# Mutating a minibinder against a VapC family toxin

The target is a type II toxin-antitoxin system VapC family toxin from Geminicoccus.

Target sequence: MIPEMQRFLLDTNIVVRWLYQPERIPLDIQDRLRRSVTAPMFSAVTPYELTLKSNIGKLGLDVADLLERLASYGFMELPVRAVHAVEAGRLPLFHRDPFDRLLVAQARIEDCILVTTDTQLAAFDVTVHHVPR

Starting binder sequence: NEVEDKAEVFMGMTDEEVLEVIRYYEDEARRSRDGRYAKSAAQFAELLRAAYEERRRILAEQAQ

Predicted structure:
């Protein structure tokens, strides 16, 4: 029997919770990711979003440290490619956050379940694993 | 640690199933035209092979 090879893409909020506030991720979701044979993934969008929003200094985050910690937890970075950007630009305009649009586009193209606190992203025809706010 | 987590998952799998997962990431590393992704896939495959060896050590200890 071949095991399920489902891949997971964590949005920025979930990446931060995983590293610094794991109690804010339901245990069943933590177990699903931890017990998967696949590497959990974060988008290259995440370090951009964190750096741009300047929240790193308020939370004491160092992006280089964050990336090192993600690697030590076995996370794989999902690079952003032109095909992801074009798809993100083509998504319906009912949701305008460019970071979320890129994440949705990447999840659709790369066939990932998107782990997120935002239930509205499912409207983009992407499979969502919802984490409560 | 991540090796131990994957070793525990592998305890419920046959050798063939484990090797198929490892080969998936080895193939991703070989086929990808993105060098950073290819390196990351190769590193994860190495982690999985270490977990496979750990599974074998656990099974050997349980047999004693």
């Amino acid at each position: 029997m071949i095991p399920e090879m489902q891949r997971f893409l964590l949005d920025t909020n979930i990446v931060v919770r995983w590293l610094y506030q794991p109690e804010r991720i339901p245990l069943d979701i933590q177990d699903r990711l931890r017990r998967s044979v696949t590497a959990p993934m974060f988008s290259a969008v995440t370090p951009y979003e964190l750096t741009l929003k300047s929240n790193i200094g308020k939370l004491g985050l160092d992006v280089a440290d964050l990336l090192e910690r993600l690697a030590s937890y076995g996370f794989m970075e999902l690079p952003v490619r032109a095909v992801h950007a074009v798809e993100a630009g083509r998504l319906p305009l009912f949701h305008r956050d460019p970071f979320d649009r890129l994440l949705v586009a990447q999840a659709r193209i790369e066939d990932c379940i998107l782990v997120t606190t935002d239930t509205q992203l499912a409207a983009f025809d992407v499979t969502v694993h919802h984490v409560p706010r | 640690n991540e090796v131990e987590d994957k070793a525990e998952v592998f305890m419920g799998m046959t050798d063939e199933e484990v090797l198929e997962v490892i080969r998936y990431y080895e193939d991703e590393a070989r086929r990808s035209r993105d060098g950073r992704y290819a390196k990351s896939a190769a590193q994860f495959a190495e982690l999985l092979r270490a977990a496979y060896e750990e599974r074998r050590r656990i099974l050997a200890e349980q047999a004693q």

All structures and binding effects here are computational predictions, not experimental measurements.

Candidate 1. The binder receives Lys6→Ser, Glu17→Met and Ser40→Phe, one in each helix. In the starting design, our first parent, Lys6 hydrogen-bonds to the backbone of target Arg34 and Ser36, Glu17 rests on target Pro3, and Ser40 grazes target Met76. Of the two designs, the better predicted binder is the parent, by far. The variant cannot be placed reliably on the target. Losing the lysine's hydrogen bonds may contribute, but the mutations cannot be judged separately.

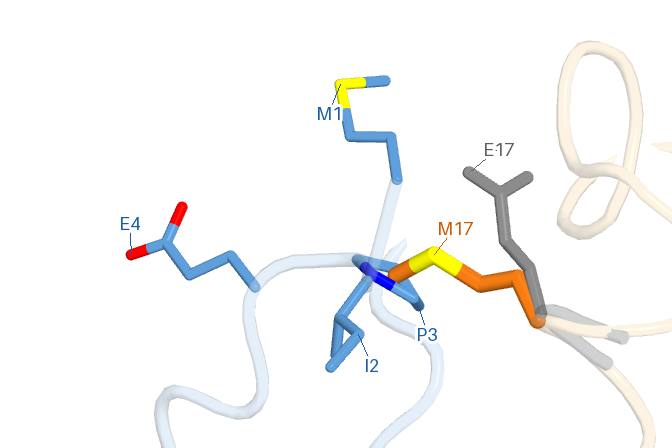
Glu17→Met, with the variant laid onto the parent's pose, showing the old side chain in gray, the new in orange, and target Met1, Ile2, Pro3 and Glu4 in blue. In every panel, a dashed line is a polar contact in that particular model; the discussion ignores those that don't recur across predictions.

Candidate 2. Arg36→Leu changes a helix 3 residue that only brushes target Glu77. This binder is predicted to stick far better than the parent, and becomes the new parent. The pose shifts, and Leu36 lies against target Glu68. In helix 1, Glu2 meets target Arg34, Asp5 forms a salt bridge with it, and Lys6 hydrogen-bonds to the backbone of target Leu33, while binder Met13 and Glu17 lose contacts. The shorter, nonpolar side chain probably lets the whole binder settle differently.

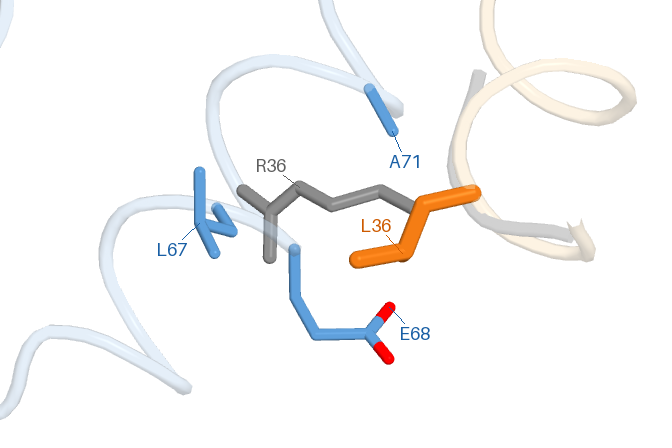
Arg36→Leu near target Leu67, Glu68 and Ala71, with the earlier binder laid onto the variant's pose.

Candidate 3. Lys39→Met replaces a helix 3 lysine that forms a salt bridge with target Glu68 and touches target Ala71 and Ser72. For this binder, the mutation is predicted to be roughly neutral, so the parent stays. Met39 keeps only the Ala71 contact. The salt bridge may add little, as often happens when water competes for the charges.

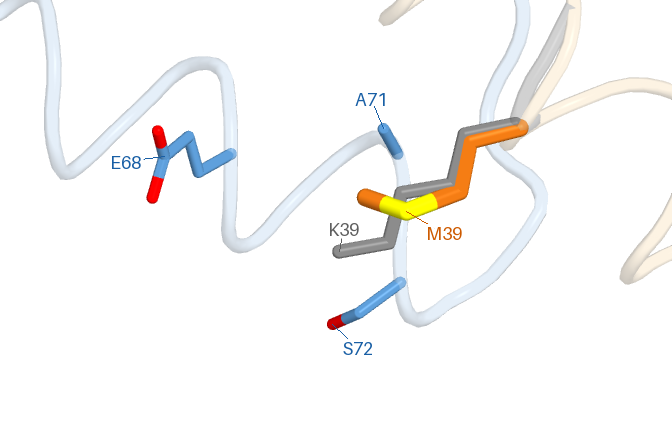
Lys39→Met beside target Glu68, Ala71 and Ser72.

Candidate 4. Tyr25→Phe in helix 2 accompanies Leu36→Tyr and Tyr37→Leu in helix 3. Tyr25 lies against target Thr38 and Ala39 and hydrogen-bonds to the latter's backbone, while Leu36 touches target Glu68 and Tyr37 target Met76. The computed call is much weaker binding than the parent's. No dependable pose emerges to explain it. Phenylalanine lacks the hydroxyl needed for that hydrogen bond, but either other mutation could also be responsible.

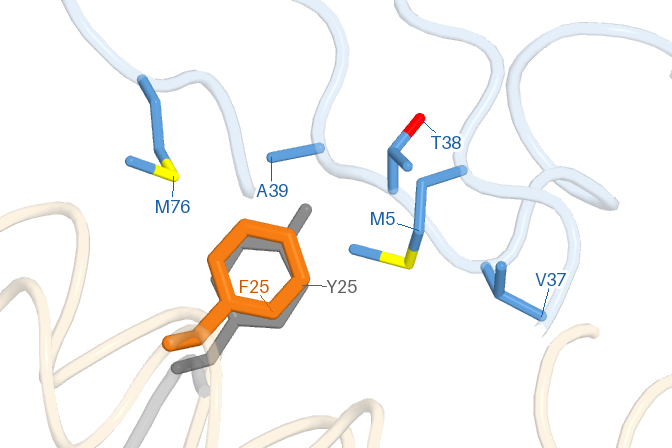
Tyr25→Phe among target Met5, Val37, Thr38, Ala39 and Met76.

Candidate 5. Val9→Lys alters a helix 1 residue nestled against target Glu4, Arg35 and Val37. Between parent and variant, the better modelled binder is the parent. Lys9 retains only Val37, and despite some gains elsewhere, binder Lys6 loses its hydrogen bond to target Leu33. A long, positive side chain probably fits poorly beside target Arg35.

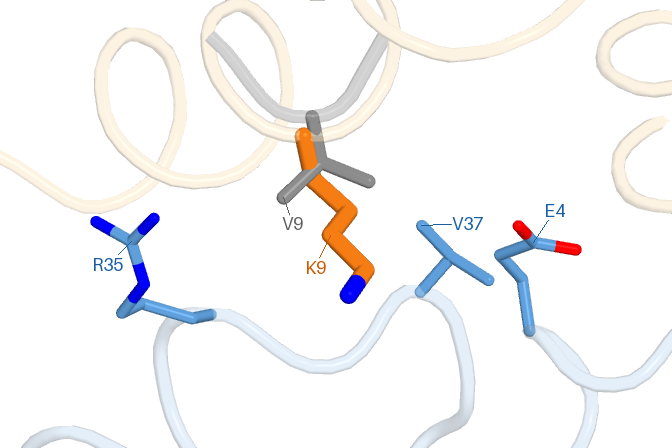
Val9→Lys with target Glu4, Arg35 and Val37.

Candidate 6. Ala41→Tyr changes a helix 3 residue in contact with target Met76. The binder bearing it is expected to hold the target far less well than the parent. Tyr41 still touches Met76 and other contacts form, but binder Glu2, Lys6 and Leu36 lose their links to target Arg34, Leu33 and Glu68, respectively. The large ring seems to push the binder out of its seat.

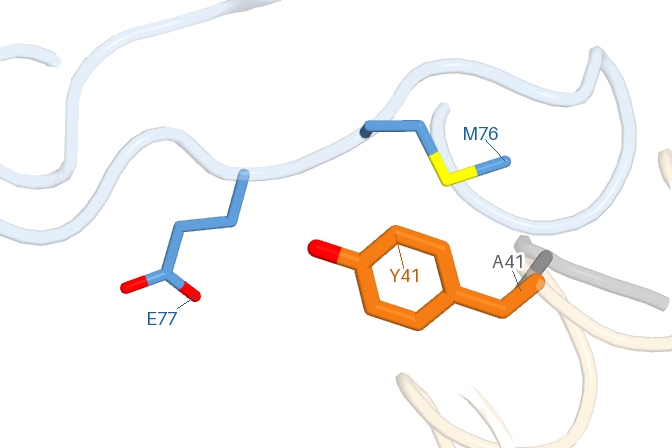
Ala41→Tyr next to target Met76 and Glu77.

Candidate 7. Asp5→Glu lengthens the helix 1 residue that forms a salt bridge with target Arg34. The mutation is computed to make little difference to binding and is not kept. Glu5 preserves the bridge and reaches target Arg35, but also approaches the negative target Asp31. Extra packing and charge repulsion may cancel.

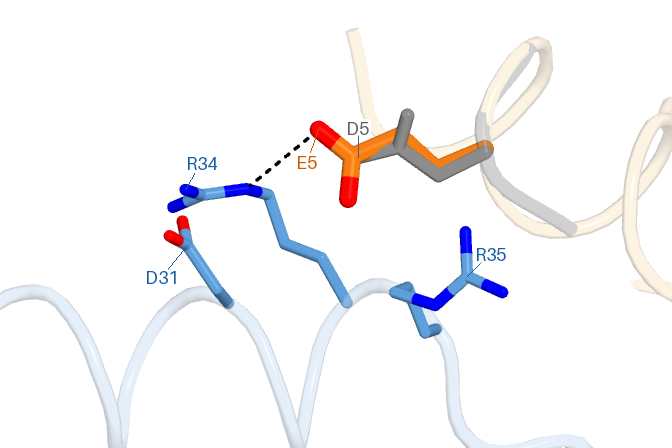
Asp5→Glu with target Asp31, Arg34 and Arg35.

Candidate 8. Val9→Ile adds a carbon to the side chain touching target Glu4, Arg35 and Val37. The prediction is greatly weakened binding relative to the parent. The binder moves, Ile9 loses Glu4, and binder Glu2 and Asp5 let go of target Arg34. New contacts from binder Tyr24 to target Met5 and Arg7 apparently do not compensate. Even a little extra bulk here may displace helix 1.

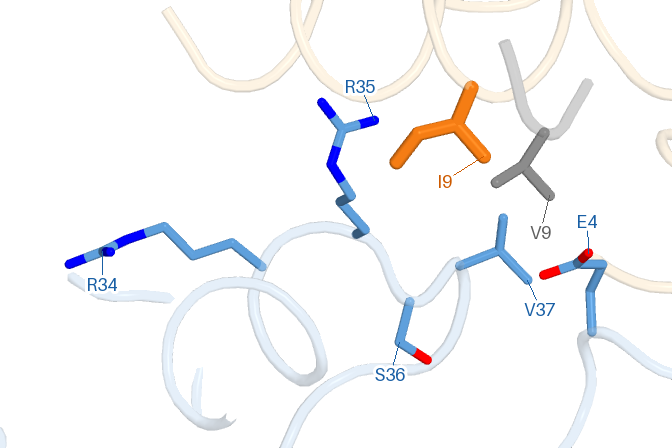
Val9→Ile amid target Glu4, Arg34, Arg35, Ser36 and Val37.

Candidate 9. Phe44→Pro replaces a helix 3 ring that covers target Val37, Thr38 and Ala39. Of the two, the parent is predicted to bind far better. The variant finds no convincing pose. Proline removes the aromatic surface and cannot donate a helical backbone hydrogen bond, so both packing and helix shape probably suffer.

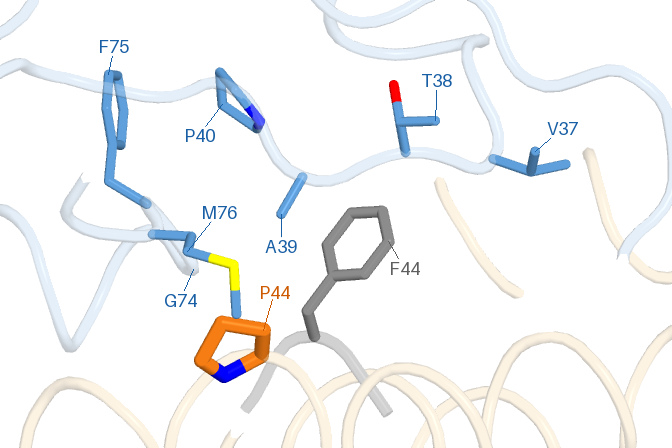
Phe44→Pro facing target Val37 to Pro40 and Gly74 to Met76.

Candidate 10. Asp5→Asn swaps the acid paired with target Arg34 for an amide of similar size. This binder is modelled as sticking less well than the parent. The pose shifts, and Asn5 still touches Arg34, with a hydrogen bond to its backbone replacing the salt bridge. Since glutamate is tolerated here, the negative charge appears useful.

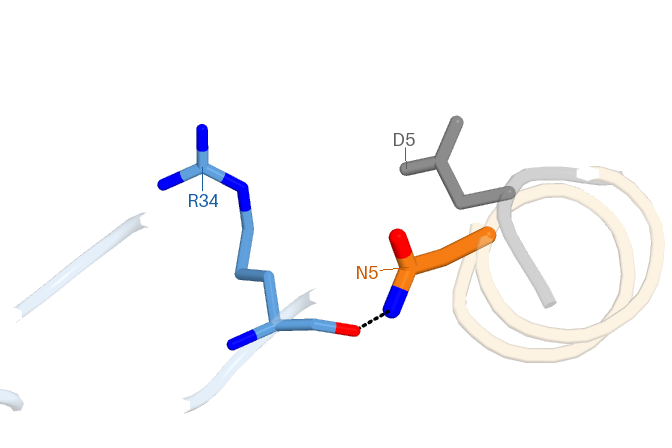
Asp5→Asn beside target Arg34, with the parent laid onto the variant's pose.

Candidate 11. Gln43→Asn shortens a helix 3 residue resting on target Ser72. For this binder, the mutation helps predicted binding, and it joins Leu36 in the new parent. Asn43 keeps Ser72 and adds a hydrogen bond to the backbone of target Ala71, although binder Lys39 loses its Ser72 contact. The shorter side chain probably positions its amide better.

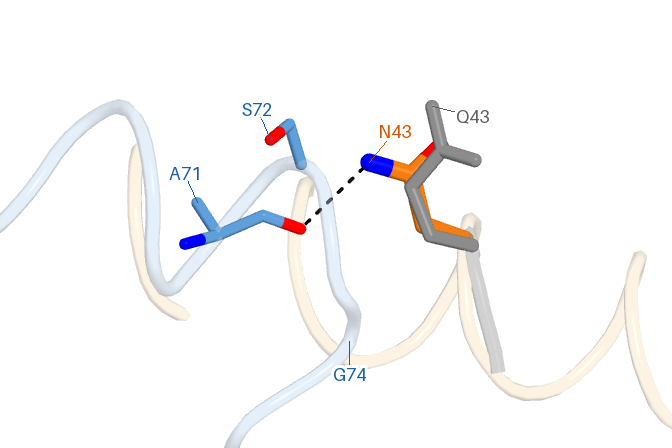
Gln43→Asn near target Ala71, Ser72 and Gly74.

Candidate 12. Phe44→Leu puts an aliphatic side chain in place of the ring over target Val37, Thr38 and Ala39. The computed verdict is far weaker binding than the parent's. Leu44 reaches only Ala39, and binder Asp5, Lys6 and Ser40 also lose contacts. Hydrophobicity alone seems insufficient, as this stretch of target probably needs a broad ring.

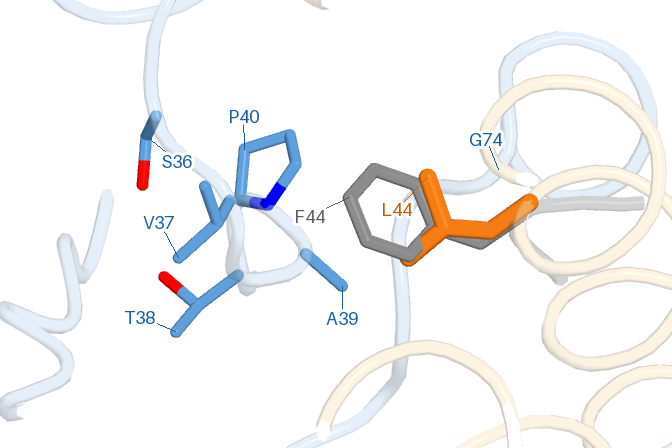
Phe44→Leu against target Ser36 to Pro40 and Gly74.

Candidate 13. Val9→Ile returns, now in the parent carrying Asn43, where Val9 still touches target Glu4, Arg35 and Val37. The better predicted binder of the pair is the parent. Ile9 keeps all those neighbours, while binder Ser40 loses target Met76. The local contacts do not explain the decline, though its direction agrees with candidate 8.

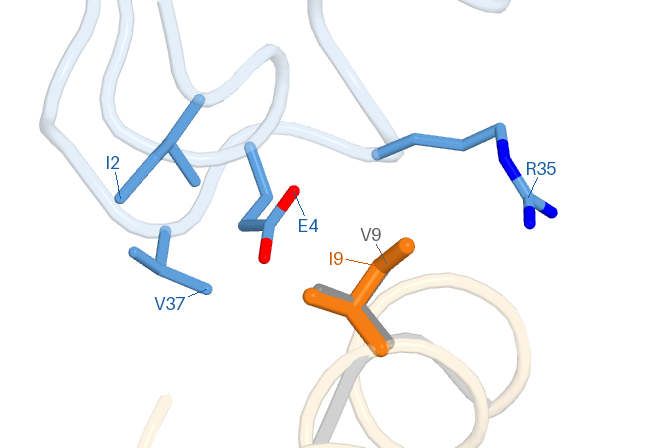
Val9→Ile with target Ile2, Glu4, Arg35 and Val37.

Candidate 14. Helix 1 receives Asp5→Trp, Lys6→Gln and Val9→Trp. Asp5 touches target Arg34, Lys6 hydrogen-bonds to the backbone of target Leu33, Arg34 and Ser36, and Val9 meets target Glu4, Arg35 and Val37. The variant is expected to stick far worse than the parent. Both tryptophans lie against Arg34 and Arg35, and Trp9 hydrogen-bonds to the Arg34 backbone, but Gln6 makes no lasting contact. The added surface may not repay the loss of the lysine's bonds, and its bulk may itself be costly.

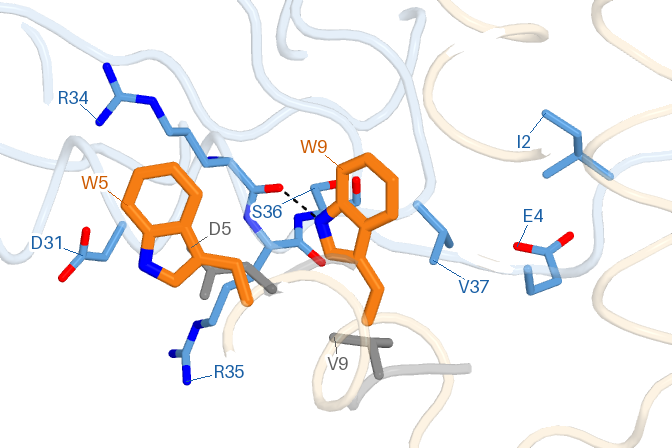
Val9→Trp and Asp5→Trp near target Ile2, Glu4, Asp31 and Arg34 to Val37.

Candidate 15. Lys6→Gln comes with Leu36→Met and Tyr37→Trp. Lys6 holds the target backbone around Arg34, Leu36 touches target Glu68, and Tyr37 touches target Met76 and Glu77. Together, the mutations greatly hinder predicted binding. Met36 meets target Leu67 and Ala71, and Trp37 reaches target Phe42, Leu70, Ala71 and Glu77, but Gln6 merely rests on target Val37. The missing lysine is again a suspect, though it is never changed alone.

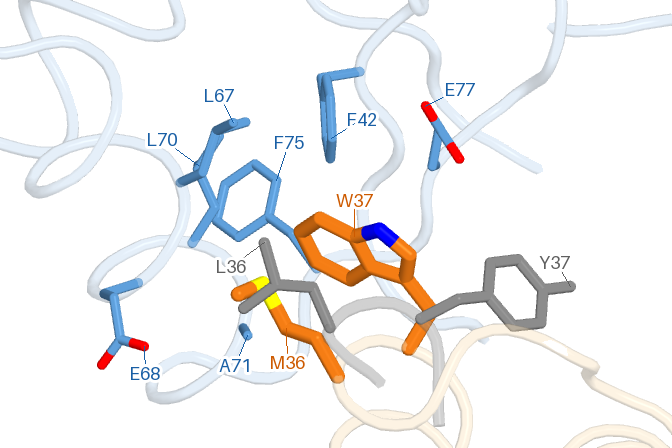
Tyr37→Trp and Leu36→Met among target Phe42, Leu67, Glu68, Leu70, Ala71, Phe75 and Glu77.

Candidate 16. Val9→Ala trims the side chain facing target Glu4, Arg35 and Val37. The predicted call is essentially unchanged binding, so Val9 stays. Ala9 touches only Glu4, while binder Asp5 picks up Arg35. Position 9 seems to tolerate shrinking more readily than growing.

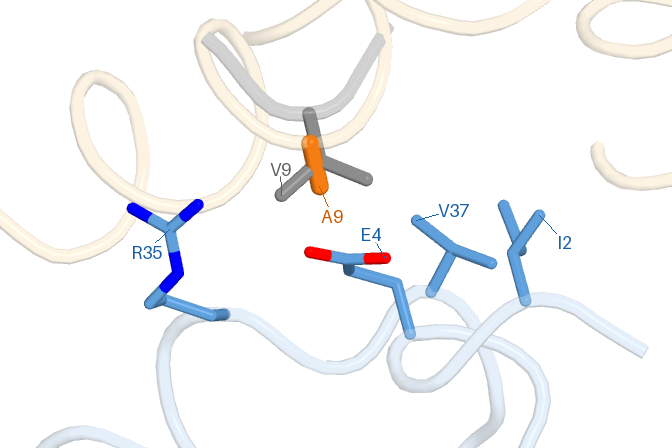
Val9→Ala beside target Ile2, Glu4, Arg35 and Val37.

Candidate 17. Glu28→Ile in helix 2 joins Ser40→Ala and Phe44→Trp. Glu28 has no persistent target contact. Ser40 touches target Ala71, Gly74 and Met76 and hydrogen-bonds to the backbone of target Phe75, while Phe44 covers target Val37 to Ala39. Of the two designs, the better predicted binder is the variant, which becomes the parent. Ile28 reaches Met76, and Ala40 keeps Ala71 and Gly74. Trp44 extends the ring's coverage to target Pro40 and Gly74 and hydrogen-bonds to the Val37 backbone. Wider nonpolar packing is a plausible cause, but no single mutation can take the credit.

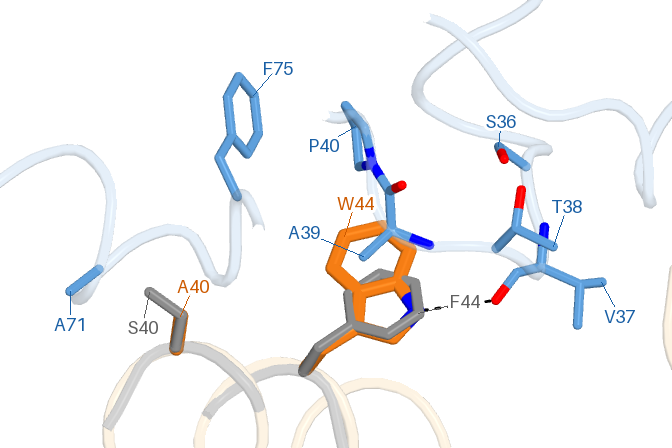
Phe44→Trp and Ser40→Ala with target Ser36 to Pro40, Ala71 and Phe75.

Candidate 18. Helix 3 receives Tyr37→Arg, Asn43→Ser and Trp44→Phe. Tyr37 touches target Met76 and Glu77, Asn43 hydrogen-bonds to the backbone of target Ala71 and Ser72, and Trp44 spans target Val37 to Pro40 and Gly74. This binder is predicted to stick about as well as the parent, which is retained. Arg37 keeps Met76, Ser43 preserves the backbone bonds, and Phe44 covers Val37 to Ala39 without tryptophan's hydrogen bond. Tryptophan therefore seems dispensable, although the mutations may offset one another.

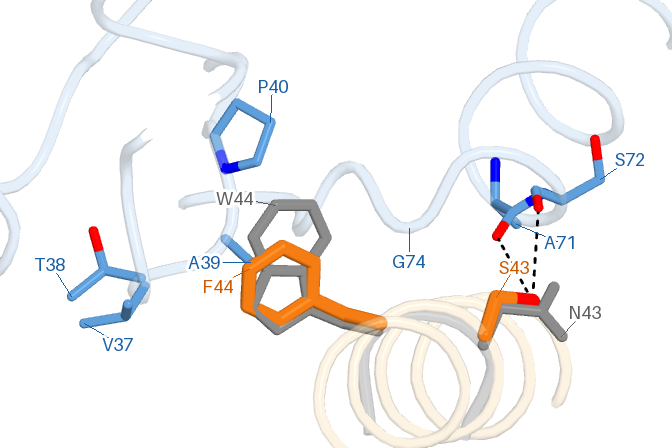
Trp44→Phe and Asn43→Ser with target Val37 to Pro40, Ala71, Ser72 and Gly74.

The best design overall is candidate 17, which carries Glu28→Ile, Arg36→Leu, Ser40→Ala, Gln43→Asn and Phe44→Trp. It is predicted to bind far better than the starting design, and its interface is modelled with confidence.

Final binder sequence: NEVEDKAEVFMGMTDEEVLEVIRYYEDIARRSRDGLYAKAAANWAELLRAAYEERRRILAEQAQ

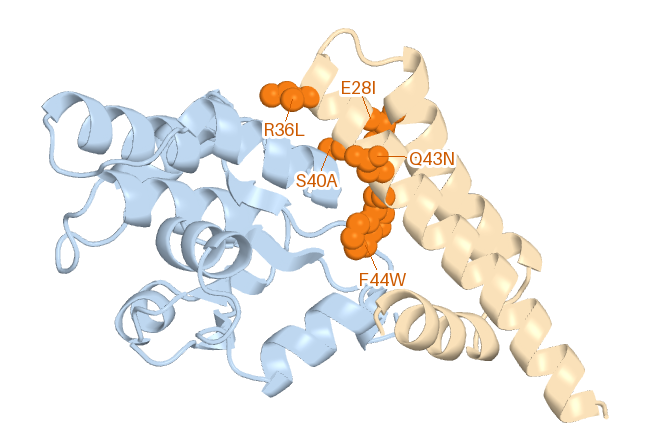
The final complex, with the target in pale blue, the binder in pale orange, and side chains that differ from the start as orange spheres.

Along target Leu33 to Val37, the predictions favor a binder with an acid at position 5 to pair with target Arg34 and a small side chain, valine or alanine, at position 9. They also appear to favor Lys6 bonded to the target backbone, though that evidence comes from combined mutations. Over target Val37 to Pro40, they favor phenylalanine or tryptophan at binder position 44, with binder Tyr25 supplying a backbone hydrogen bond nearby.

Against target Leu67 to Met76, the predictions favor leucine over arginine at binder position 36, a small residue at 41, and a short hydrogen-bonding side chain such as asparagine at 43. Nonpolar Ile28 and Ala40 suit this surface as part of a group, while the charge at binder position 39 seems optional. The changes to avoid are enlarging position 9 or 41, neutralizing position 5, removing the ring at 44 and, less certainly, replacing Lys6.